Client: The target is the divalent-cation tolerance protein CutA: MKLIVYCTCPDKGVAETIAEMLVERRLAACVNILPQVQSIYRWQGQIEHDDEILLLIKSDVAHFESLREAIMAQHPYDLPEIIGVPVAAGHPEYLTWITNELTKS

The starting nanobody is: QVQLQESGGGLVQPGGSLRLSCAASGFTFSSSRMYWVRQAPEKGLEWVSTISSDGSITYYKDSVKGRFTVSRDNAKNTLYLQMNSLKPEDAAQYYCATGMIIASAAPYRGQGTQVTVSS

Computed backbone of the complex, before any changes:
């Protein structure tokens, strides 16, 4: 089952380092880097605003745990956002391309 | 109880240097990743740097790479940030932190120390 994995990063350099590592290790077929994401959340009774970078990572369930561990090793936070969302539908040849990139030696 | 106390802030001219310190107590400092974050007036908290528990791995925000150096002395339970070539955009309240989930959501951070870069 294909996943889009969401991961937020504090900085472009961190985002690029993680994205390149995931593709090089065949833990992702492709990573989109979306700059200028604003994160809004409650913390200790206050509404907080942070500027972050969002990674959209094209992978699958079979590689998720290795992908998560690899991100944890490179990410500067203790509890980084790493969330997988199932792909309900996709262009068949694109989905096949994802499978091929994740399974090549 | 986790306690973090920052010091070493002040007023400097552009291109100047400051060294920030963070005294830590109430937890096993040598087993914890440590962070520097900063907040400019009317802005959110911004991640600056991370250092691994033994100090062997460091991470920097792109805009401070080559100018800032994070270090730690685990025997003294102290975290440091050497800031060189300071720019007006570096002016902020600087905090040390541990247990960071996201820049504003670190369960433990100190009261901060002010860095002001003259206009």
């Amino acid at each position: 089952m294909k996943l889009i994995v969401y991961c937020t990063c504090p900085d472009k350099g961190v985002a690029e380092t993680i994205a390149e590592m995931l593709v090089e290790r065949r833990l992702a077929a492709c990573v989109n880097i979306l700059p200028q994401v604003q994160s809004i959340y409650r913390w200790q009774g206050q509404i907080e605003h942070d500027d972050e970078i969002l990674l959209l990572i094209k992978s699958d369930v079979a590689h998720f745990e290795s992908l998560r561990e690899a991100i944890m090793a490179q990410h500067p936070y203790d509890l980084p956002e790493i969330i997988g969302v199932p792909v309900a539908a996709g262009h068949p040849e694109y989905l096949t391309w994802i499978t091929n990139e994740l399974t090549k030696s | 109880q986790v306690q973090l106390q920052e010091s070493g802030g002040g007023l400097v001219q552009p291109g100047g240097s400051l060294r920030l310190s963070c005294a830590a107590s109430g937890f096993t400092f040598s087993s914890s990743r440590m962070y520097w974050v900063r907040q400019a007036p009317e802005k959110g908290l911004e991640w600056v740097s991370t250092i691994s528990s033994d100090g062997s791995i460091t991470y920097y925000k792109d805009s401070v790479k080559g100018r800032f150096t994070v270090s730690r002395d685990n025997a003294k339970n102290t975290l440091y940030l050497q800031m060189n070539s300071l720019k007006p955009e570096d002016a902020a309240q600087y905090y040390c932190a541990t247990g960071m989930i996201i820049a504003s959501a670190a369960p433990y951070r100190g009261q901060g120390t002010q860095v002001t870069v003259s206009s």

How does it sit?

Consultant: Every structure and binding effect here is computed, not measured, and numbering is sequential along each chain. The nanobody's R33, Y35, T50 and Y59 gather around CutA's A73–D78 loop. Framework W47 lies against target P10, D11, V14 and P76, while K61 forms a salt bridge with target D11. CDR3 runs from CutA's Y77 and D78 onto strands bearing aromatic Y41 and W43 and acidic E48, D50 and E52.

Client: What does the first trial, R33L/T50L, do?

Consultant: Predicted affinity falls sharply. In CDR1, R33 donates hydrogen bonds to the backbone of target H75 and Y77, which leucine's side chain cannot do. In CDR2, T50 rests on target P76, where leucine may be too bulky. The variant has no reliable pose, and either substitution could be responsible.

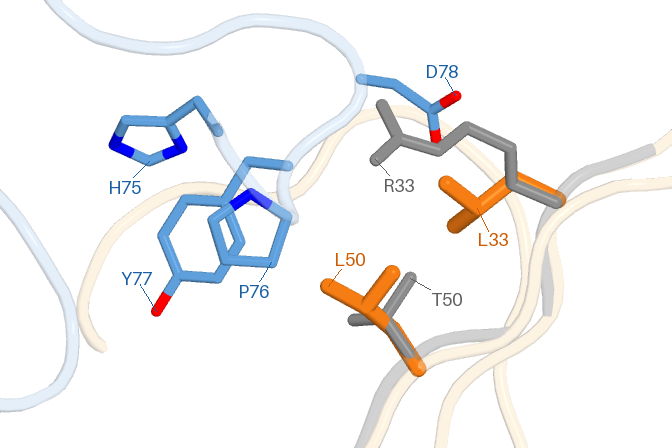
R33L/T50L is overlaid on the earlier pose by target H75–D78, with old side chains gray, new ones orange and target residues blue. These views use one predicted model apiece and draw its polar contacts as dashes; the text follows the consensus of the predictions, so the two can differ.

Client: And R33E/A105S?

Consultant: That is computed to be strongly unfavorable, with no dependable placement. Glutamate probably suits the backbone oxygens facing position 33 poorly, and serine adds polarity where A105 meets the rings of target Y41 and W43.

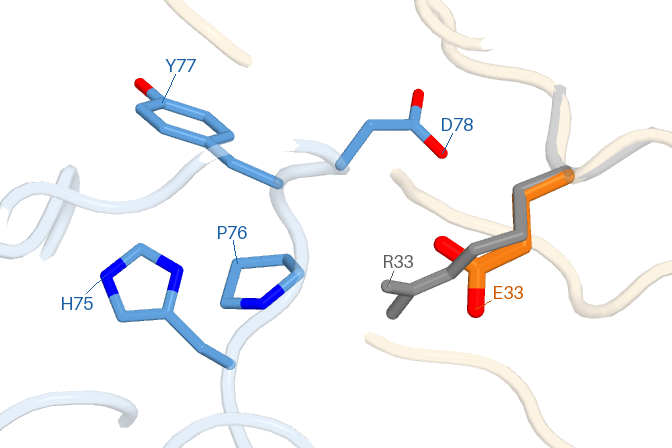
R33E is superimposed on the earlier pose beside target H75–D78.

Client: What about S104E/P107L in CDR3?

Consultant: Predicted affinity is essentially unchanged, so the start remains the baseline. E104 keeps a backbone hydrogen bond to target D50 but loses serine's side-chain bond and brings like charges together. L107 only grazes target W43, where proline packs. The contacts look poorer and don't explain the tolerance.

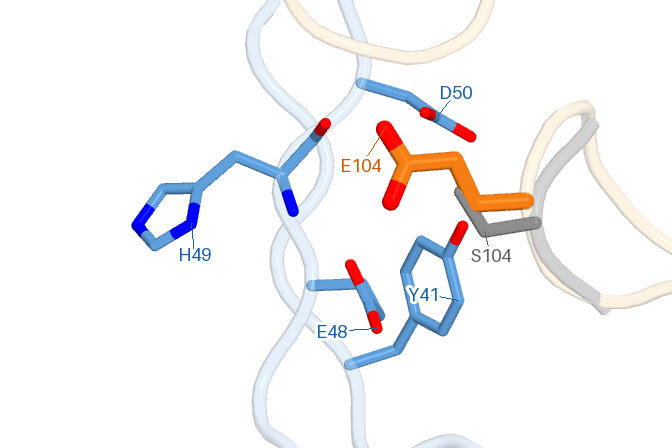
S104E is shown with target Y41, E48, H49 and D50.

Client: How does Y59E/P107M fare?

Consultant: Predicted affinity falls. Y59 in CDR2 lies against target Q74 and P76 and hydrogen-bonds to the A73 backbone. Glutamate lacks the ring and the reach, a plausible cause, but the new pose is uncertain and P107M may contribute.

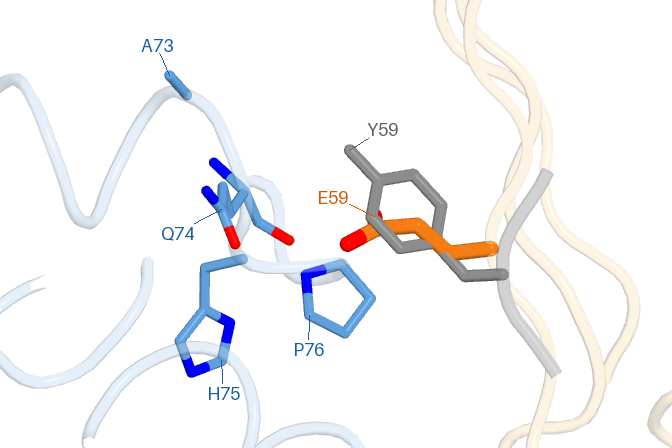
Y59E appears beside target A73–P76.

Client: And Y35W/I101Y?

Consultant: The pair is computed to be unfavorable. Y35 in CDR1 hydrogen-bonds to target D78 and the backbone of P76 and D78, while I101 nestles against target W43 and L79. Losing the hydroxyl or crowding either site could hurt, though no trustworthy pose shows which.

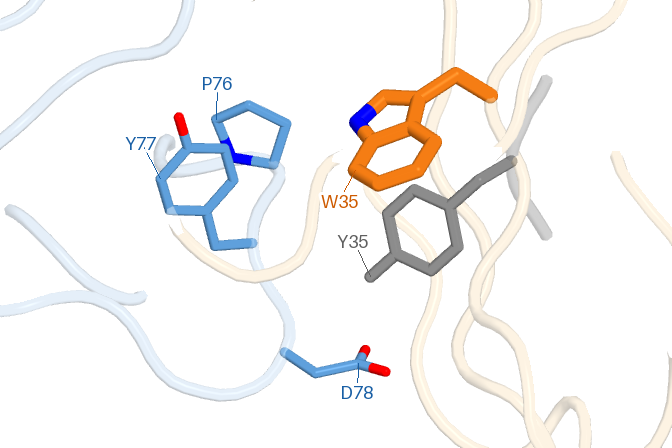
Y35W is drawn with target P76, Y77 and D78.

Client: What happens with R33K/I101G?

Consultant: Predicted affinity holds about level, and the baseline stays. K33 only brushes the target loop that arginine bonds to, and G101 gives up the packing on target W43 and L79. Neither original side chain seems indispensable, although opposing effects could cancel.

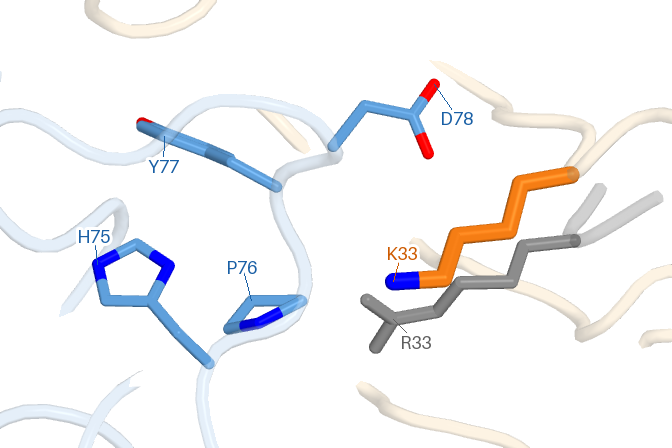
R33K is shown beside target H75–D78.

Client: What comes of Y59R/G99K?

Consultant: It is computed to be unfavorable, and no clear binding mode emerges. Y59's ring is again removed. G99 bonds to target D78 through its backbone, so there may be little room for lysine, however attractive its charge looks.

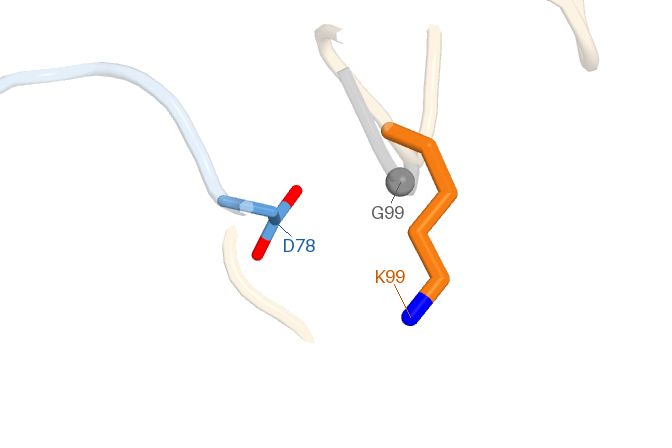
G99K is overlaid on the earlier pose near target D78.

Client: And S104R alone?

Consultant: The substitution is computed to be neutral and isn't kept. Serine's hydrogen bonds to target Y41 and D50 give way to packing on Y41 and Y77 and a salt bridge with E81. The nanobody's Y35 also loses some loop contacts, so gains and losses may balance.

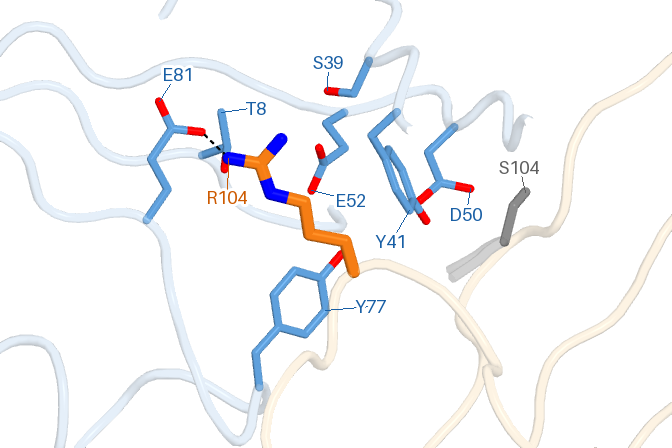
S104R is shown near target Y41, D50, Y77 and E81, with the old binder overlaid on the new pose.

Client: What about Y35R?

Consultant: Predicted affinity falls. Arginine might be expected to pair with target D78, but the variant cannot be placed reliably. This single substitution suggests that tyrosine's ring and hydroxyl fit the loop better than a flexible positive charge.

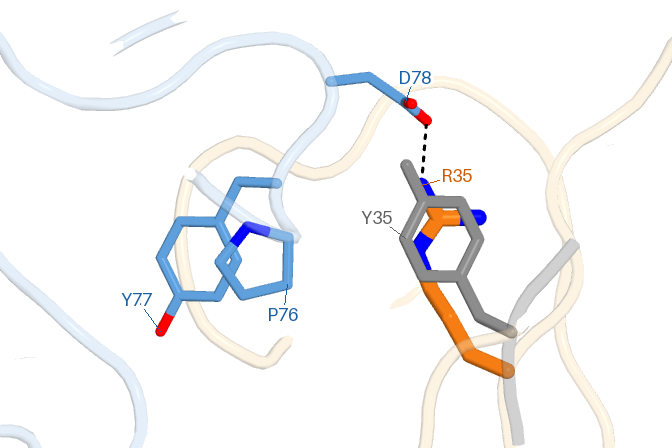
Y35R appears with target P76, Y77 and D78.

Client: How does T98Y/M100K do?

Consultant: Here too predicted affinity falls. T98 hardly reaches target D78, whereas M100 lies on Y77. Lysine may be a poorer partner for that ring, or tyrosine may crowd the base of CDR3; the new contacts are unresolved.

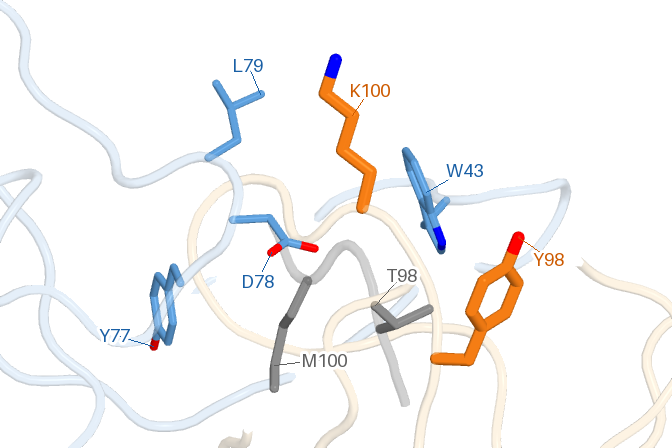
T98Y/M100K is drawn with target W43, Y77, D78 and L79.

Client: And I102R/A106I?

Consultant: Predicted affinity rises sharply, and this becomes the baseline. I102 simply packs against target Y41 and E52. R102 keeps the Y41 contact, forms salt bridges with E52 and E81, and hydrogen-bonds to T8 and S39. A long, positive side chain appears well matched to this acidic, polar site. Position 106 barely meets target W43 before or after, so arginine is the likelier cause, though this trial doesn't isolate it.

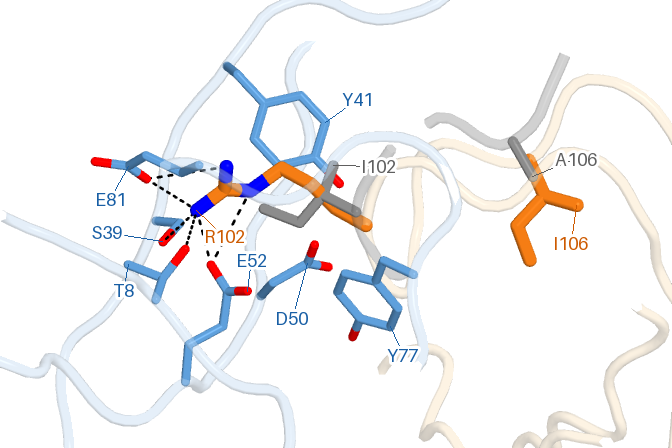
I102R/A106I is shown with target residues including T8, S39, Y41, E52 and E81.

Client: What does R33K do on that baseline?

Consultant: It is computed to be favorable and is carried forward. Arginine here bonds to the backbone of target H75, P76 and Y77, and lysine retains only the H75 and Y77 bonds, so the contacts don't explain the gain. Its earlier neutral result involves I101G and a different background.

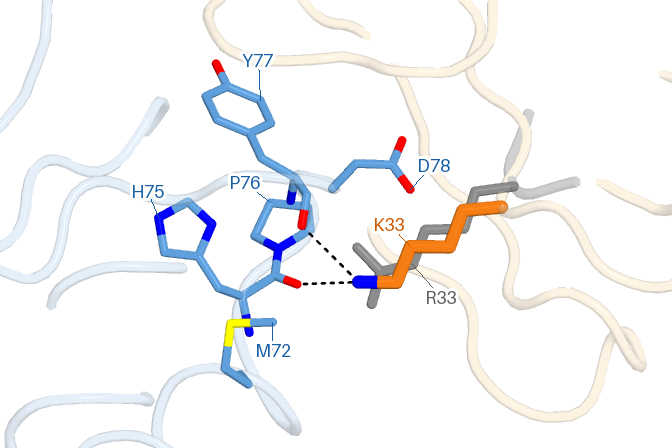
R33K appears beside target M72 and H75–D78.

Client: And K33R/R102H?

Consultant: Predicted affinity falls. H102 still touches target Y41 and hydrogen-bonds to E52, but both salt bridges and the bonds to T8 and S39 disappear, as expected of a shorter, mostly neutral residue. R33 makes more loop contacts than lysine, yet it undoes a favorable substitution, so both changes may contribute.

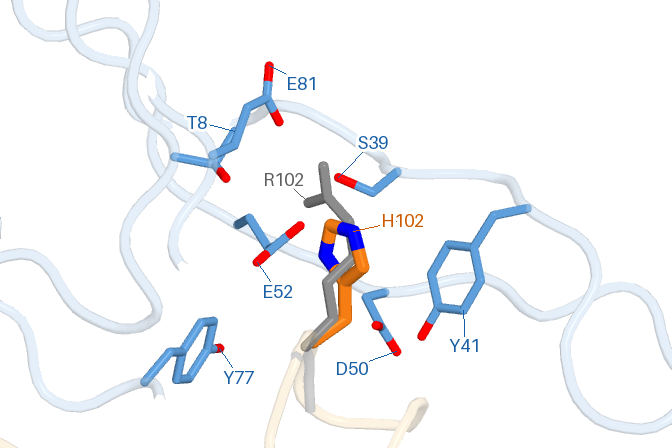
R102H is drawn with target residues including Y41, E52 and E81.

Client: What about M100P/A103G?

Consultant: This pair is computed to be strongly unfavorable, leaving no credible pose. The backbones of M100 and A103 bond to target D78 and D50, respectively. Proline has no amide hydrogen to donate and glycine adds flexibility, so either could unsettle CDR3.

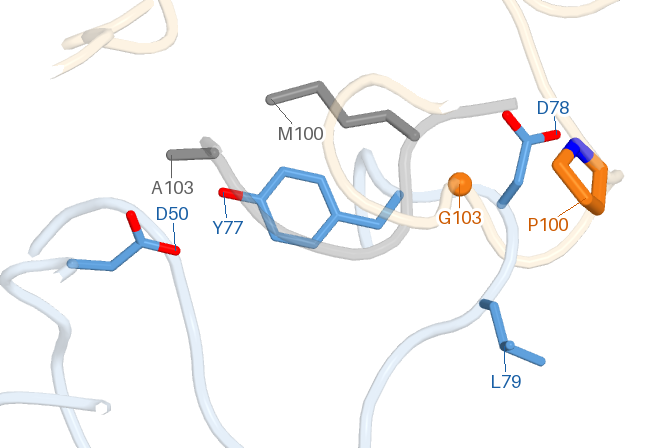
M100P/A103G is overlaid on the earlier pose near target D50 and Y77–L79.

Client: And M100G by itself?

Consultant: Predicted affinity falls steeply. The backbone bonds to target D78 survive, but methionine's packing on Y77 is gone. The nanobody's W47 also loses touch with Y77, and A103 and S104 lose backbone bonds to target D50 and Y41. Methionine probably both covers the ring and steadies CDR3.

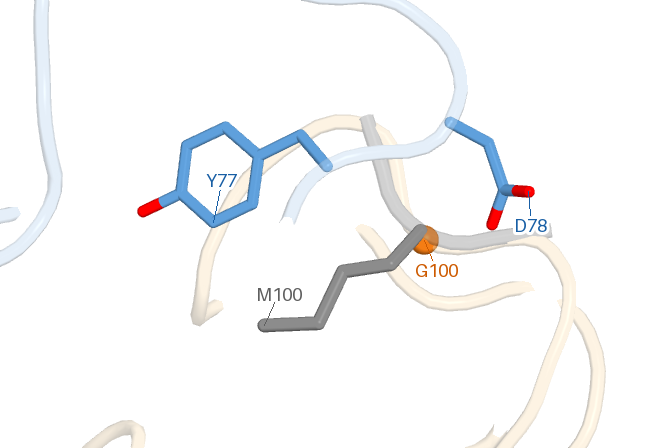
M100G is shown beside target Y77 and D78.

Client: How does I106A/P107E fare?

Consultant: Predicted affinity rises, and both substitutions are kept. I106 only skims target W43 and Q44, while P107 rests on W43. Afterward, the backbone of A106 bonds to W43, that of E107 to Q44, and that of A103 to target Y77, although K33 loses its bond to H75. Removing proline and a bulky neighbor may let the main chain settle closer; nothing shows that glutamate's charge matters.

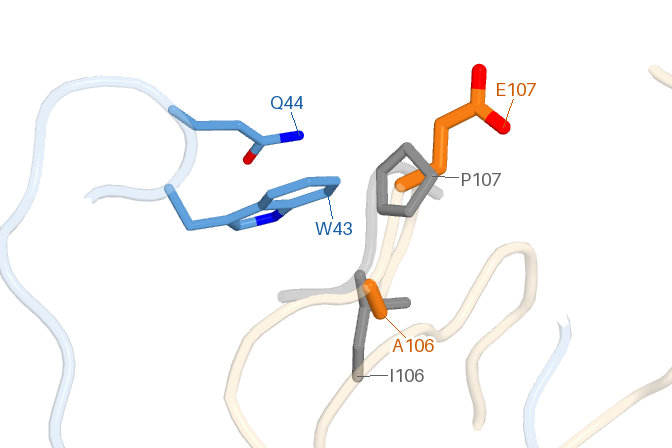
I106A/P107E appears with target W43 and Q44.

Client: Which design is best overall?

Consultant: The one carrying R33K/I102R/P107E, with position 106 back to alanine. Its modelled interface is confident, and its predicted affinity is far above the start's: QVQLQESGGGLVQPGGSLRLSCAASGFTFSSSKMYWVRQAPEKGLEWVSTISSDGSITYYKDSVKGRFTVSRDNAKNTLYLQMNSLKPEDAAQYYCATGMIRASAAEYRGQGTQVTVSS

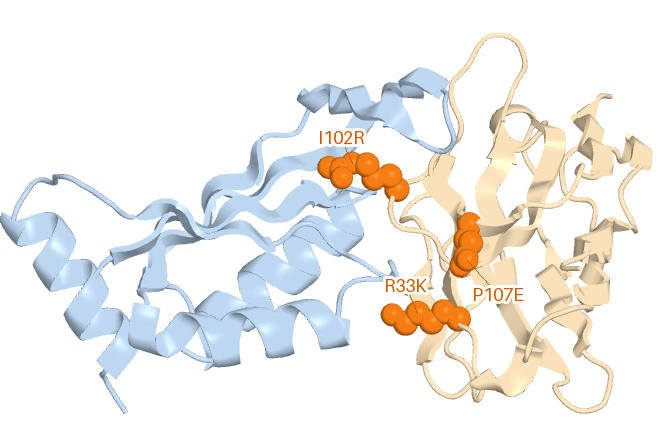
The whole complex shows CutA in pale blue and the nanobody in pale orange, with side chains that differ from the start as orange spheres.

Client: So what does CutA want from a binder?

Consultant: The predictions favor aromatic and hydrophobic side chains around its A73–D78 loop: nanobody Y35 and Y59, which also supply hydrogen bonds, W47, and M100 against target Y77. They favor a long, positive residue at 102, reaching target E52 and E81, and in that setting lysine over arginine at 33. Nanobody positions 103–107 appear to do best with a backbone free to hydrogen-bond along the target, and 104 tolerates varied side chains.

They argue against arginine at 35 and against stripping the side chain from 100. Less certainly, because the evidence comes from pairs, they discourage proline at 100, leucine or glutamate at 33, charge at 59, and added bulk at 35, 50 or 99. Positive charge seems to help where it reaches acidic partners without sacrificing existing packing and hydrogen bonds.